A nanobody against a BLUF domain-containing protein from Antarcticibacterium

The target was a BLUF domain-containing protein from Antarcticibacterium, possibly just one domain of it. The site combined a helical face bearing both charged and hydrophobic side chains, the neighbouring strands, and the tail at the end of the chain.

The target sequence was: MRYTICYVSTATAKLDKEKVSSLLKKIEESNNKNDVKGILLYSDGNFFHVMEGEKQYILELFSEIKSDRRHTNIIQIVGKEMETTAFDGFVTDIVTDENKYDSKTFQEYLEPLEGMDPKTKEVAKRMLEVFIETSN

The starting nanobody was: EVQLAESGGGLVEPGGSLRLSCAASGRTFSDSIMGWGRQAPGKQRELVATILPNGQIFYVDSVKGRFTISRDNAKNTVYLQMNSLKPEDTAVYYCNAFERIGDDEYESSWGQGTQVTVSS

In silico complex, binder last:
Amino acid sequence: MRYTICYVSTATAKLDKEKVSSLLKKIEESNNKNDVKGILLYSDGNFFHVMEGEKQYILELFSEIKSDRRHTNIIQIVGKEMETTAFDGFVTDIVTDENKYDSKTFQEYLEPLEGMDPKTKEVAKRMLEVFIETSN
Amino acid sequence: EVQLAESGGGLVEPGGSLRLSCAASGRTFSDSIMGWGRQAPGKQRELVATILPNGQIFYVDSVKGRFTISRDNAKNTVYLQMNSLKPEDTAVYYCNAFERIGDDEYESSWGQGTQVTVSS
């Protein structure tokens, strides 16, 4: 049974771009090795994360994420069983002032969310829009 | 069913200030994601400001430093203080709520809107 969690959170300290890039790369490698699909974005001290995989694994992973000292203020937006997803793997990205207005990049983040049920999609897309189009 | 009622719009000169209010009814306000959007004539609605239940606040770049969103849980009311207003801020301003109704479910509601006109 596949399970999907979507959450937003705040990094406990602002990291420079190099440190964030290294962290995201490690997470991407680990999640791909463990058949976790989705996306993790970092923008201006905030994380947006969609992760999908085997239910028990995802629930255990999220428990570890909630205790991770590198972020706080976690708000879970989605937590539900899913039959299918549009994600092909796990990817990460850093959203910067220079690329957040790139419509191709924005559509790449939005497209996988279109596969969610209508109510879940509305909330996830709205929070992604808040994450991308607005800032702290 | 949640009801959102905006007030405080009007005509103001450039550089002026307005305070918008949005009263929420029929639900638990403190667990809601609240916000403001605006729609200028001939344009699509855009997000302006959002306040999360944990107190995090987000603004669109064009209003940062000029607009302040706040909430009063005792009155079930969210506010938008708009300072240093510009003609480009002219729009109908809509209150928005995402009410948490379950562990993994939210409902979205928008108010009827209040007109803000910035003109000399």
């Amino acid at each position: 049974m596949r399970y999907t969690i979507c959450y937003v959170s705040t990094a406990t300290a602002k990291l420079d771009k190099e440190k964030v890039s290294s962290l995201l790369k490690k997470i991407e490698e680990s999640n791909n090795k463990n058949d976790v699909k989705g996306i993790l974005l970092y923008s201006d001290g905030n994380f947006f994360h969609v992760m999908e995989g085997e239910k028990q694994y995802i629930l255990e992973l999220f428990s570890e994420i909630k205790s991770d000292r590198r972020h706080t203020n976690i708000i879970q937006i989605v937590g539900k069983e899913m039959e299918t997803t549009a994600f092909d793997g796990f990817v990460t990205d850093i959203v910067t002032d220079e690329n957040k207005y790139d419509s191709k990049t924005f559509q790449e983040y939005l497209e996988p969310l279109e596969g969610m049920d209508p109510k879940t999609k509305e909330v996830a897309k709205r929070m992604l829009e808040v994450f991308i189009e607005t800032s702290n | 069913e949640v009801q959102l009622a905006e007030s405080g719009g009007g005509l103001v000169e450039p550089g002026g200030s307005l305070r918008l209010s949005c009263a929420a009814s029929g639900r638990t306000f403190s667990d809601s994601i609240m916000g403001w959007g605006r729609q200028a004539p001939g344009k699509q609605r855009e997000l302006v400001a959002t306040i999360l239940p944990n107190g995090q606040i987000f603004y669109v770049d064009s209003v940062k430093g000029r607009f302040t969103i706040s909430r009063d849980n005792a009155k079930n009311t969210v506010y938008l203080q708009m300072n240093s207003l510009k003609p480009e801020d002219t729009a109908v301003y809509y209150c928005n709520a995402f009410e948490r109704i379950g562990d993994d479910e939210y409902e979205s509601s928008w108010g009827q809107g209040t007109q803000v006109t910035v003109s000399s």

Residues were numbered sequentially along each chain, without an antibody numbering scheme. All structures were computer models, and every effect on binding was predicted from them rather than measured.

At the outset, the binder's CDR2 lay against target I75 and reached the tail at S135 and N136. CDR3 met the helical face around target V123 and R126, with help from framework residues. Each trial made a swap in the template, meaning the best design so far.

Trial 1 made the swap N54D in CDR2, and the variant ranked far lower than the template. The asparagine had rested against target I75, whereas the aspartate variant could not be placed reliably. Since the two side chains are nearly the same shape, the likely cost was a negative charge beside a hydrophobic residue.

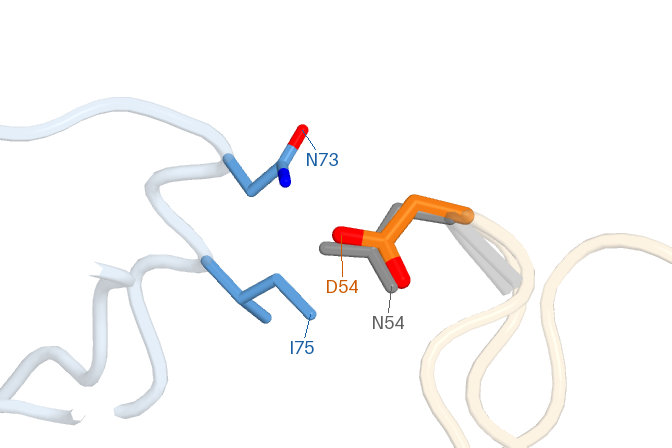
N54D is overlaid on the template's pose near target N73 and I75, with the old side chain in gray, the new one in orange and target residues in blue. Each close-up shows one of several predicted models, with close polar atoms joined by dashes; a bond that most other predictions lack is treated as absent in the text.

Trial 2, Y106R in CDR3, underperformed in silico. The tyrosine had leaned on target V123, and with arginine no dependable binding arrangement emerged. A flexible, charged side chain was probably a poor substitute for an aromatic ring against valine.

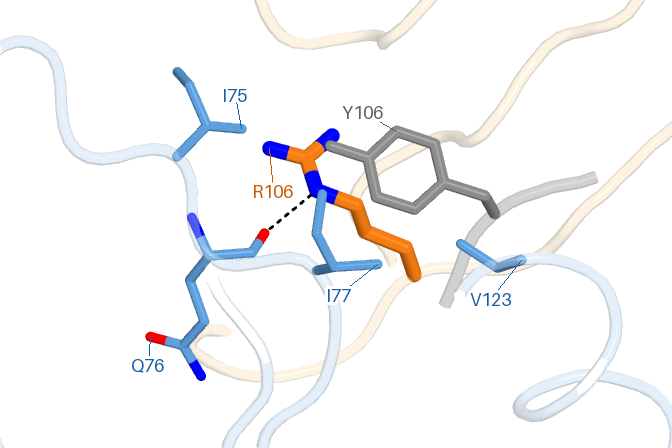
Y106R is shown with target I75, Q76, I77 and V123.

In trial 3, Y106T also ranked lower. The model left this complex uncertain too. Threonine carries no charge but is much shorter than tyrosine, so the two swaps together suggested that the ring's reach and broad surface mattered near target V123.

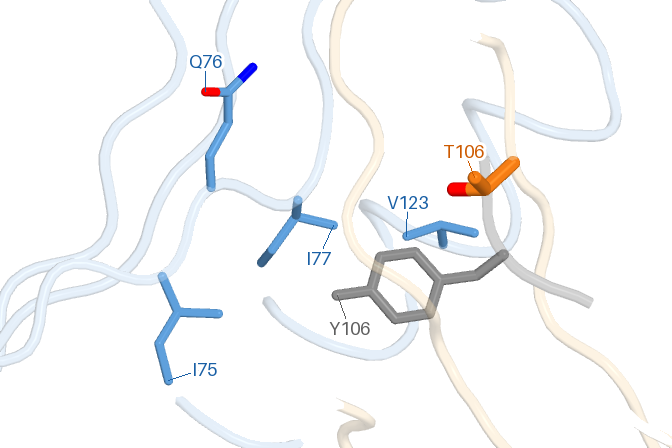
Y106T appears beside target I75, Q76, I77 and V123.

Trial 4 introduced L52R in CDR2 and underperformed by a wide margin in silico. Leucine had made a hydrophobic contact with target I75, while the arginine variant found no convincing position. Burying a charge against this nonpolar patch would be expected to be costly.

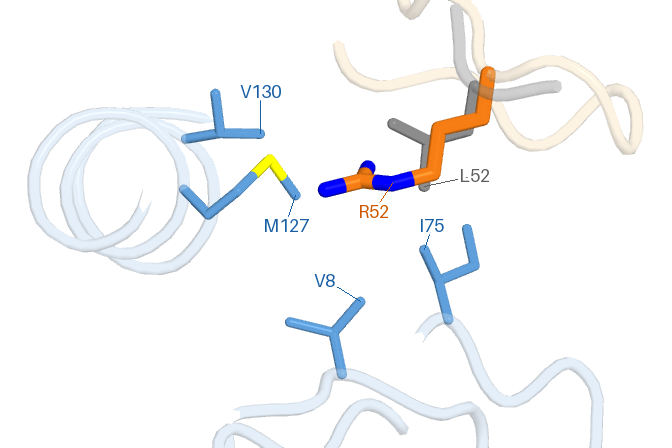
L52R is laid onto the template's pose among target V8, I75, M127 and V130.

With N96G, at the base of CDR3, trial 5 ranked far lower. The asparagine had formed a hydrogen bond with target R126, and the glycine variant gave no trustworthy complex. Removing the side chain eliminated that bonding group and may also have loosened the foot of the loop.

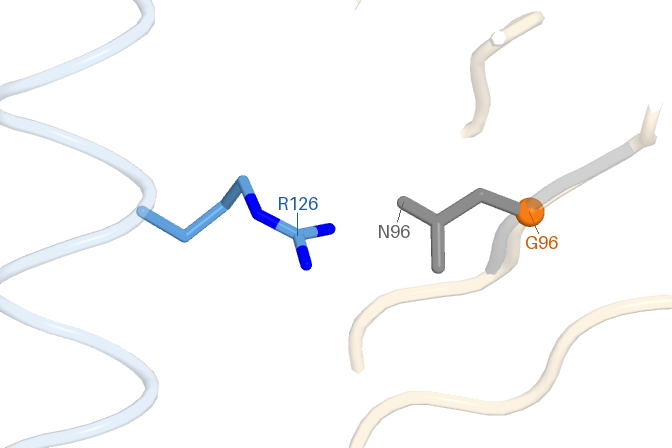
N96G is superimposed on the template's pose next to target R126.

Trial 6 tried I33F in CDR1, which ranked below the template. Isoleucine had only grazed target M127, and the phenylalanine variant's placement was too doubtful to read contacts from. The larger ring may have fitted poorly in the available space.

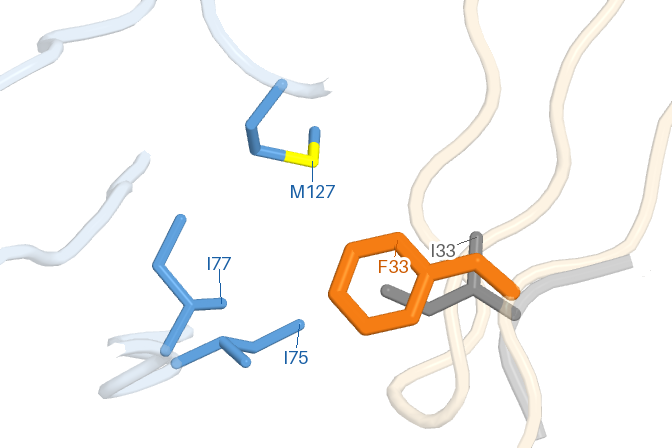
I33F is drawn with target I75, I77 and M127.

N96Q, in trial 7, underperformed in silico. Glutamine kept the amide group that had bonded to target R126, yet no clear binding geometry resulted. Its extra methylene may have carried the amide too far out, suggesting that length mattered as well as chemistry.

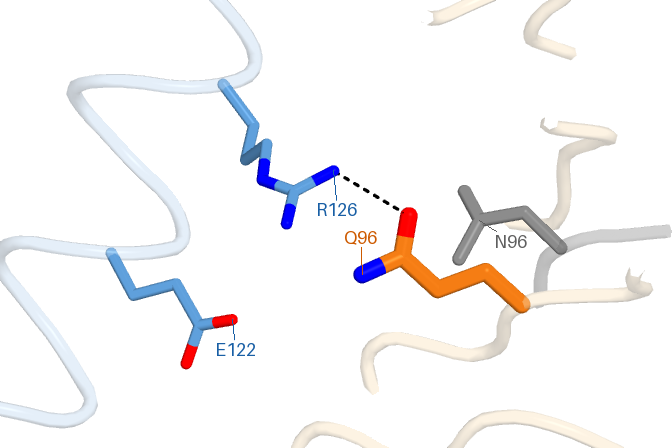
N96Q is shown near target E122 and R126.

Trial 8 made the swap F98I in CDR3, and it ranked higher. Phenylalanine had lain against target V123 and R126, while isoleucine lay against R126 and M127. The smaller, branched side chain may have nested better against the helix while staying hydrophobic. F98I was carried forward into the template.

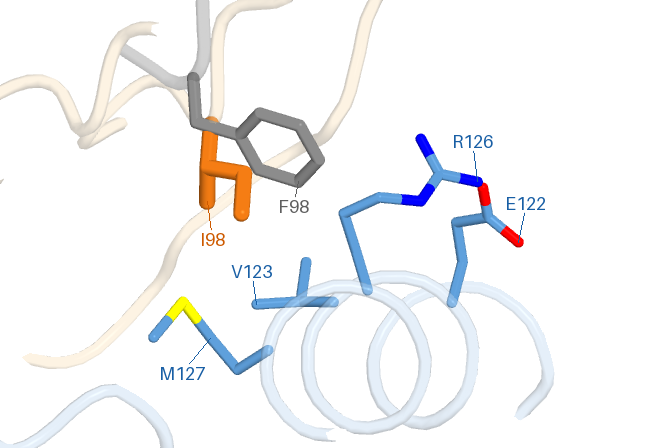
F98I is shown with target E122, V123, R126 and M127.

Trial 9 added I33L and ranked lower than this new template. Binder I33 had by now settled against target M127, and leucine kept that contact. Elsewhere, binder I98 gained contact with target V123, but binder D61 lost its hydrogen bond to target Y101. The altered branching may have shifted the fit, though the local contacts did not explain the drop.

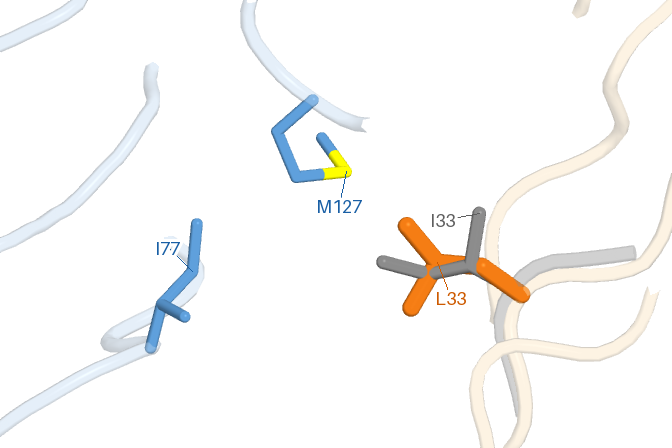
I33L appears alongside target I77 and M127.

In trial 10, T50G in CDR2 underperformed heavily in silico. Threonine had sat against target V130, and without it the model could not settle on a complex. Glycine plausibly left a gap over the valine, and it also tends to destabilize a strand.

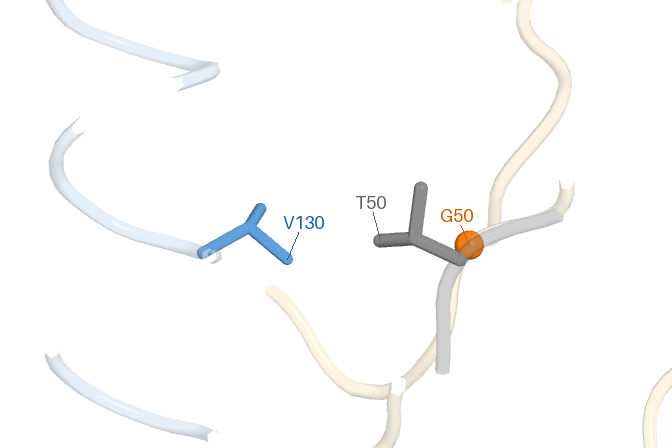
T50G is drawn beside target V130.

Trial 11, D104N in CDR3, outperformed the template in silico. Aspartate had touched target G79, whereas asparagine lay against target Q76, and binder S108 gained a contact with target E122. A neutral amide may have been easier to seat against the strand than a carboxylate, letting the loop adjust. The template now carried F98I/D104N.

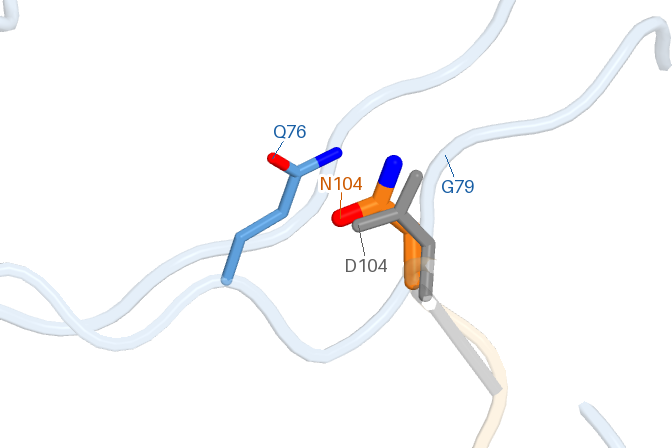
D104N is shown with target Q76 and G79.

I98P followed in trial 12 and ranked far lower. In the current template, the isoleucine spanned target V123, R126 and M127, but the proline variant had no credible placement. Proline probably gave up much of that packing while constraining the CDR3 backbone.

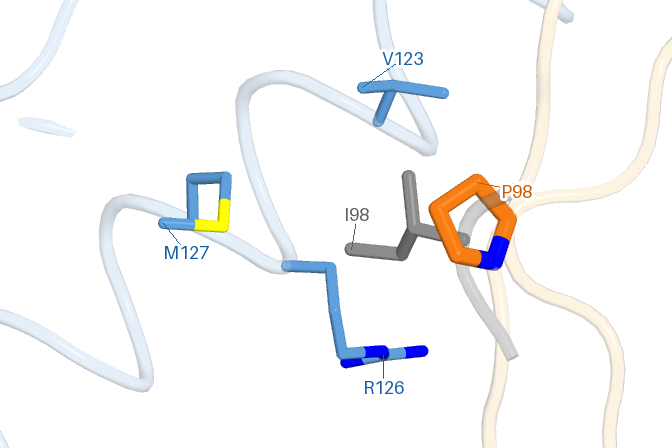
I98P is overlaid on the template's pose by target V123, R126 and M127.

Trial 13 made the CDR3 swap S108G, which fell far below the template in the ranking. Serine had rested on target E122, while glycine only brushed E122 and V123. The lost contact was modest for so large a drop, so extra loop flexibility may have contributed.

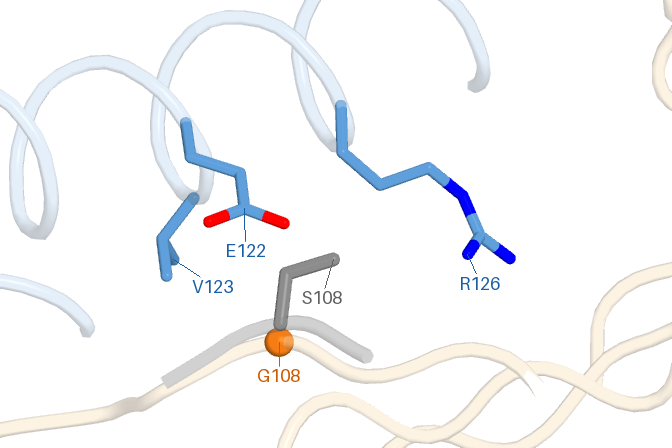
S108G appears with target E122, V123 and R126.

In trial 14, L52F ranked about level with the template. Phenylalanine preserved leucine's contact with target I75 and also reached M127 and V130, but the wider footprint brought no clear predicted gain. Taken with L52R, this suggested that the position tolerated extra bulk if it was hydrophobic. The template kept leucine.

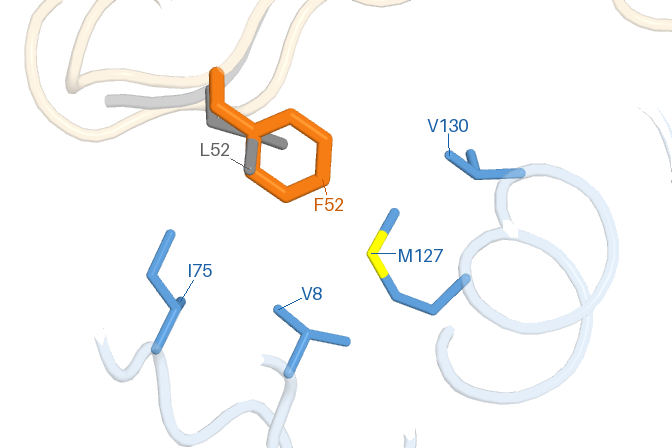
L52F is shown among target V8, I75, M127 and V130.

Trial 15 tested N96D, and it underperformed in silico. In this template the asparagine made only glancing contact with target R126, whereas aspartate pressed against it and formed a salt bridge. Those contacts did not account for the result. Stripping water from the carboxylate may have cost more than the charge pairing returned.

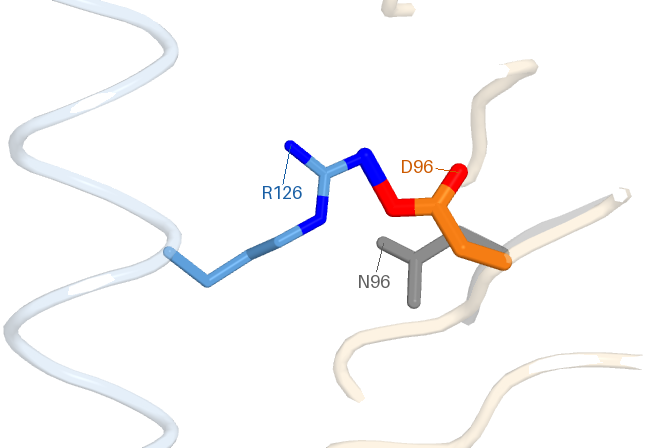
N96D is drawn next to target R126.

The best design overall was therefore F98I/D104N. It ranked far higher than the starting nanobody, and its interface was predicted with moderate confidence.

Its sequence was: EVQLAESGGGLVEPGGSLRLSCAASGRTFSDSIMGWGRQAPGKQRELVATILPNGQIFYVDSVKGRFTISRDNAKNTVYLQMNSLKPEDTAVYYCNAIERIGDNEYESSWGQGTQVTVSS

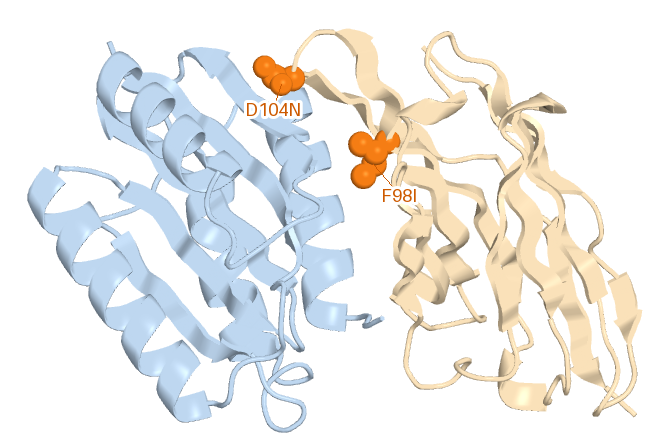
The whole complex is shown with the target in pale blue, the binder in pale orange and the F98I/D104N side chains as orange spheres.

On the helical face, the predictions favored close packing over target V123, R126, M127 and V130. In the binder, that meant isoleucine at 98 rather than phenylalanine or proline, isoleucine at 33 rather than leucine or phenylalanine, and threonine rather than glycine at 50. Along the strand, they favored a hydrophobic leucine or phenylalanine at binder position 52 against target I75, and neutral asparagine at 104 against target Q76. Binder Y106, which linked strand and helix in the best design, was preferred to arginine or threonine.

The modelled interface also relied on binder positions that were never varied. Framework L47 and W110 lay on the helix, F58 covered target V130 and the tail, and Q56 hydrogen-bonded to target T10. The binder's Y59 backbone and K64 made hydrogen bonds with the tail.

The predictions disfavored new charges at binder positions 52, 54, 96 and 106, even where a salt bridge formed, as well as glycine at 50, 96 or 108. At 96, asparagine outranked every replacement tried. Overall, they favored uncharged side chains of well-matched shape at the tested positions, and extra contacts alone were no assurance of a higher rank.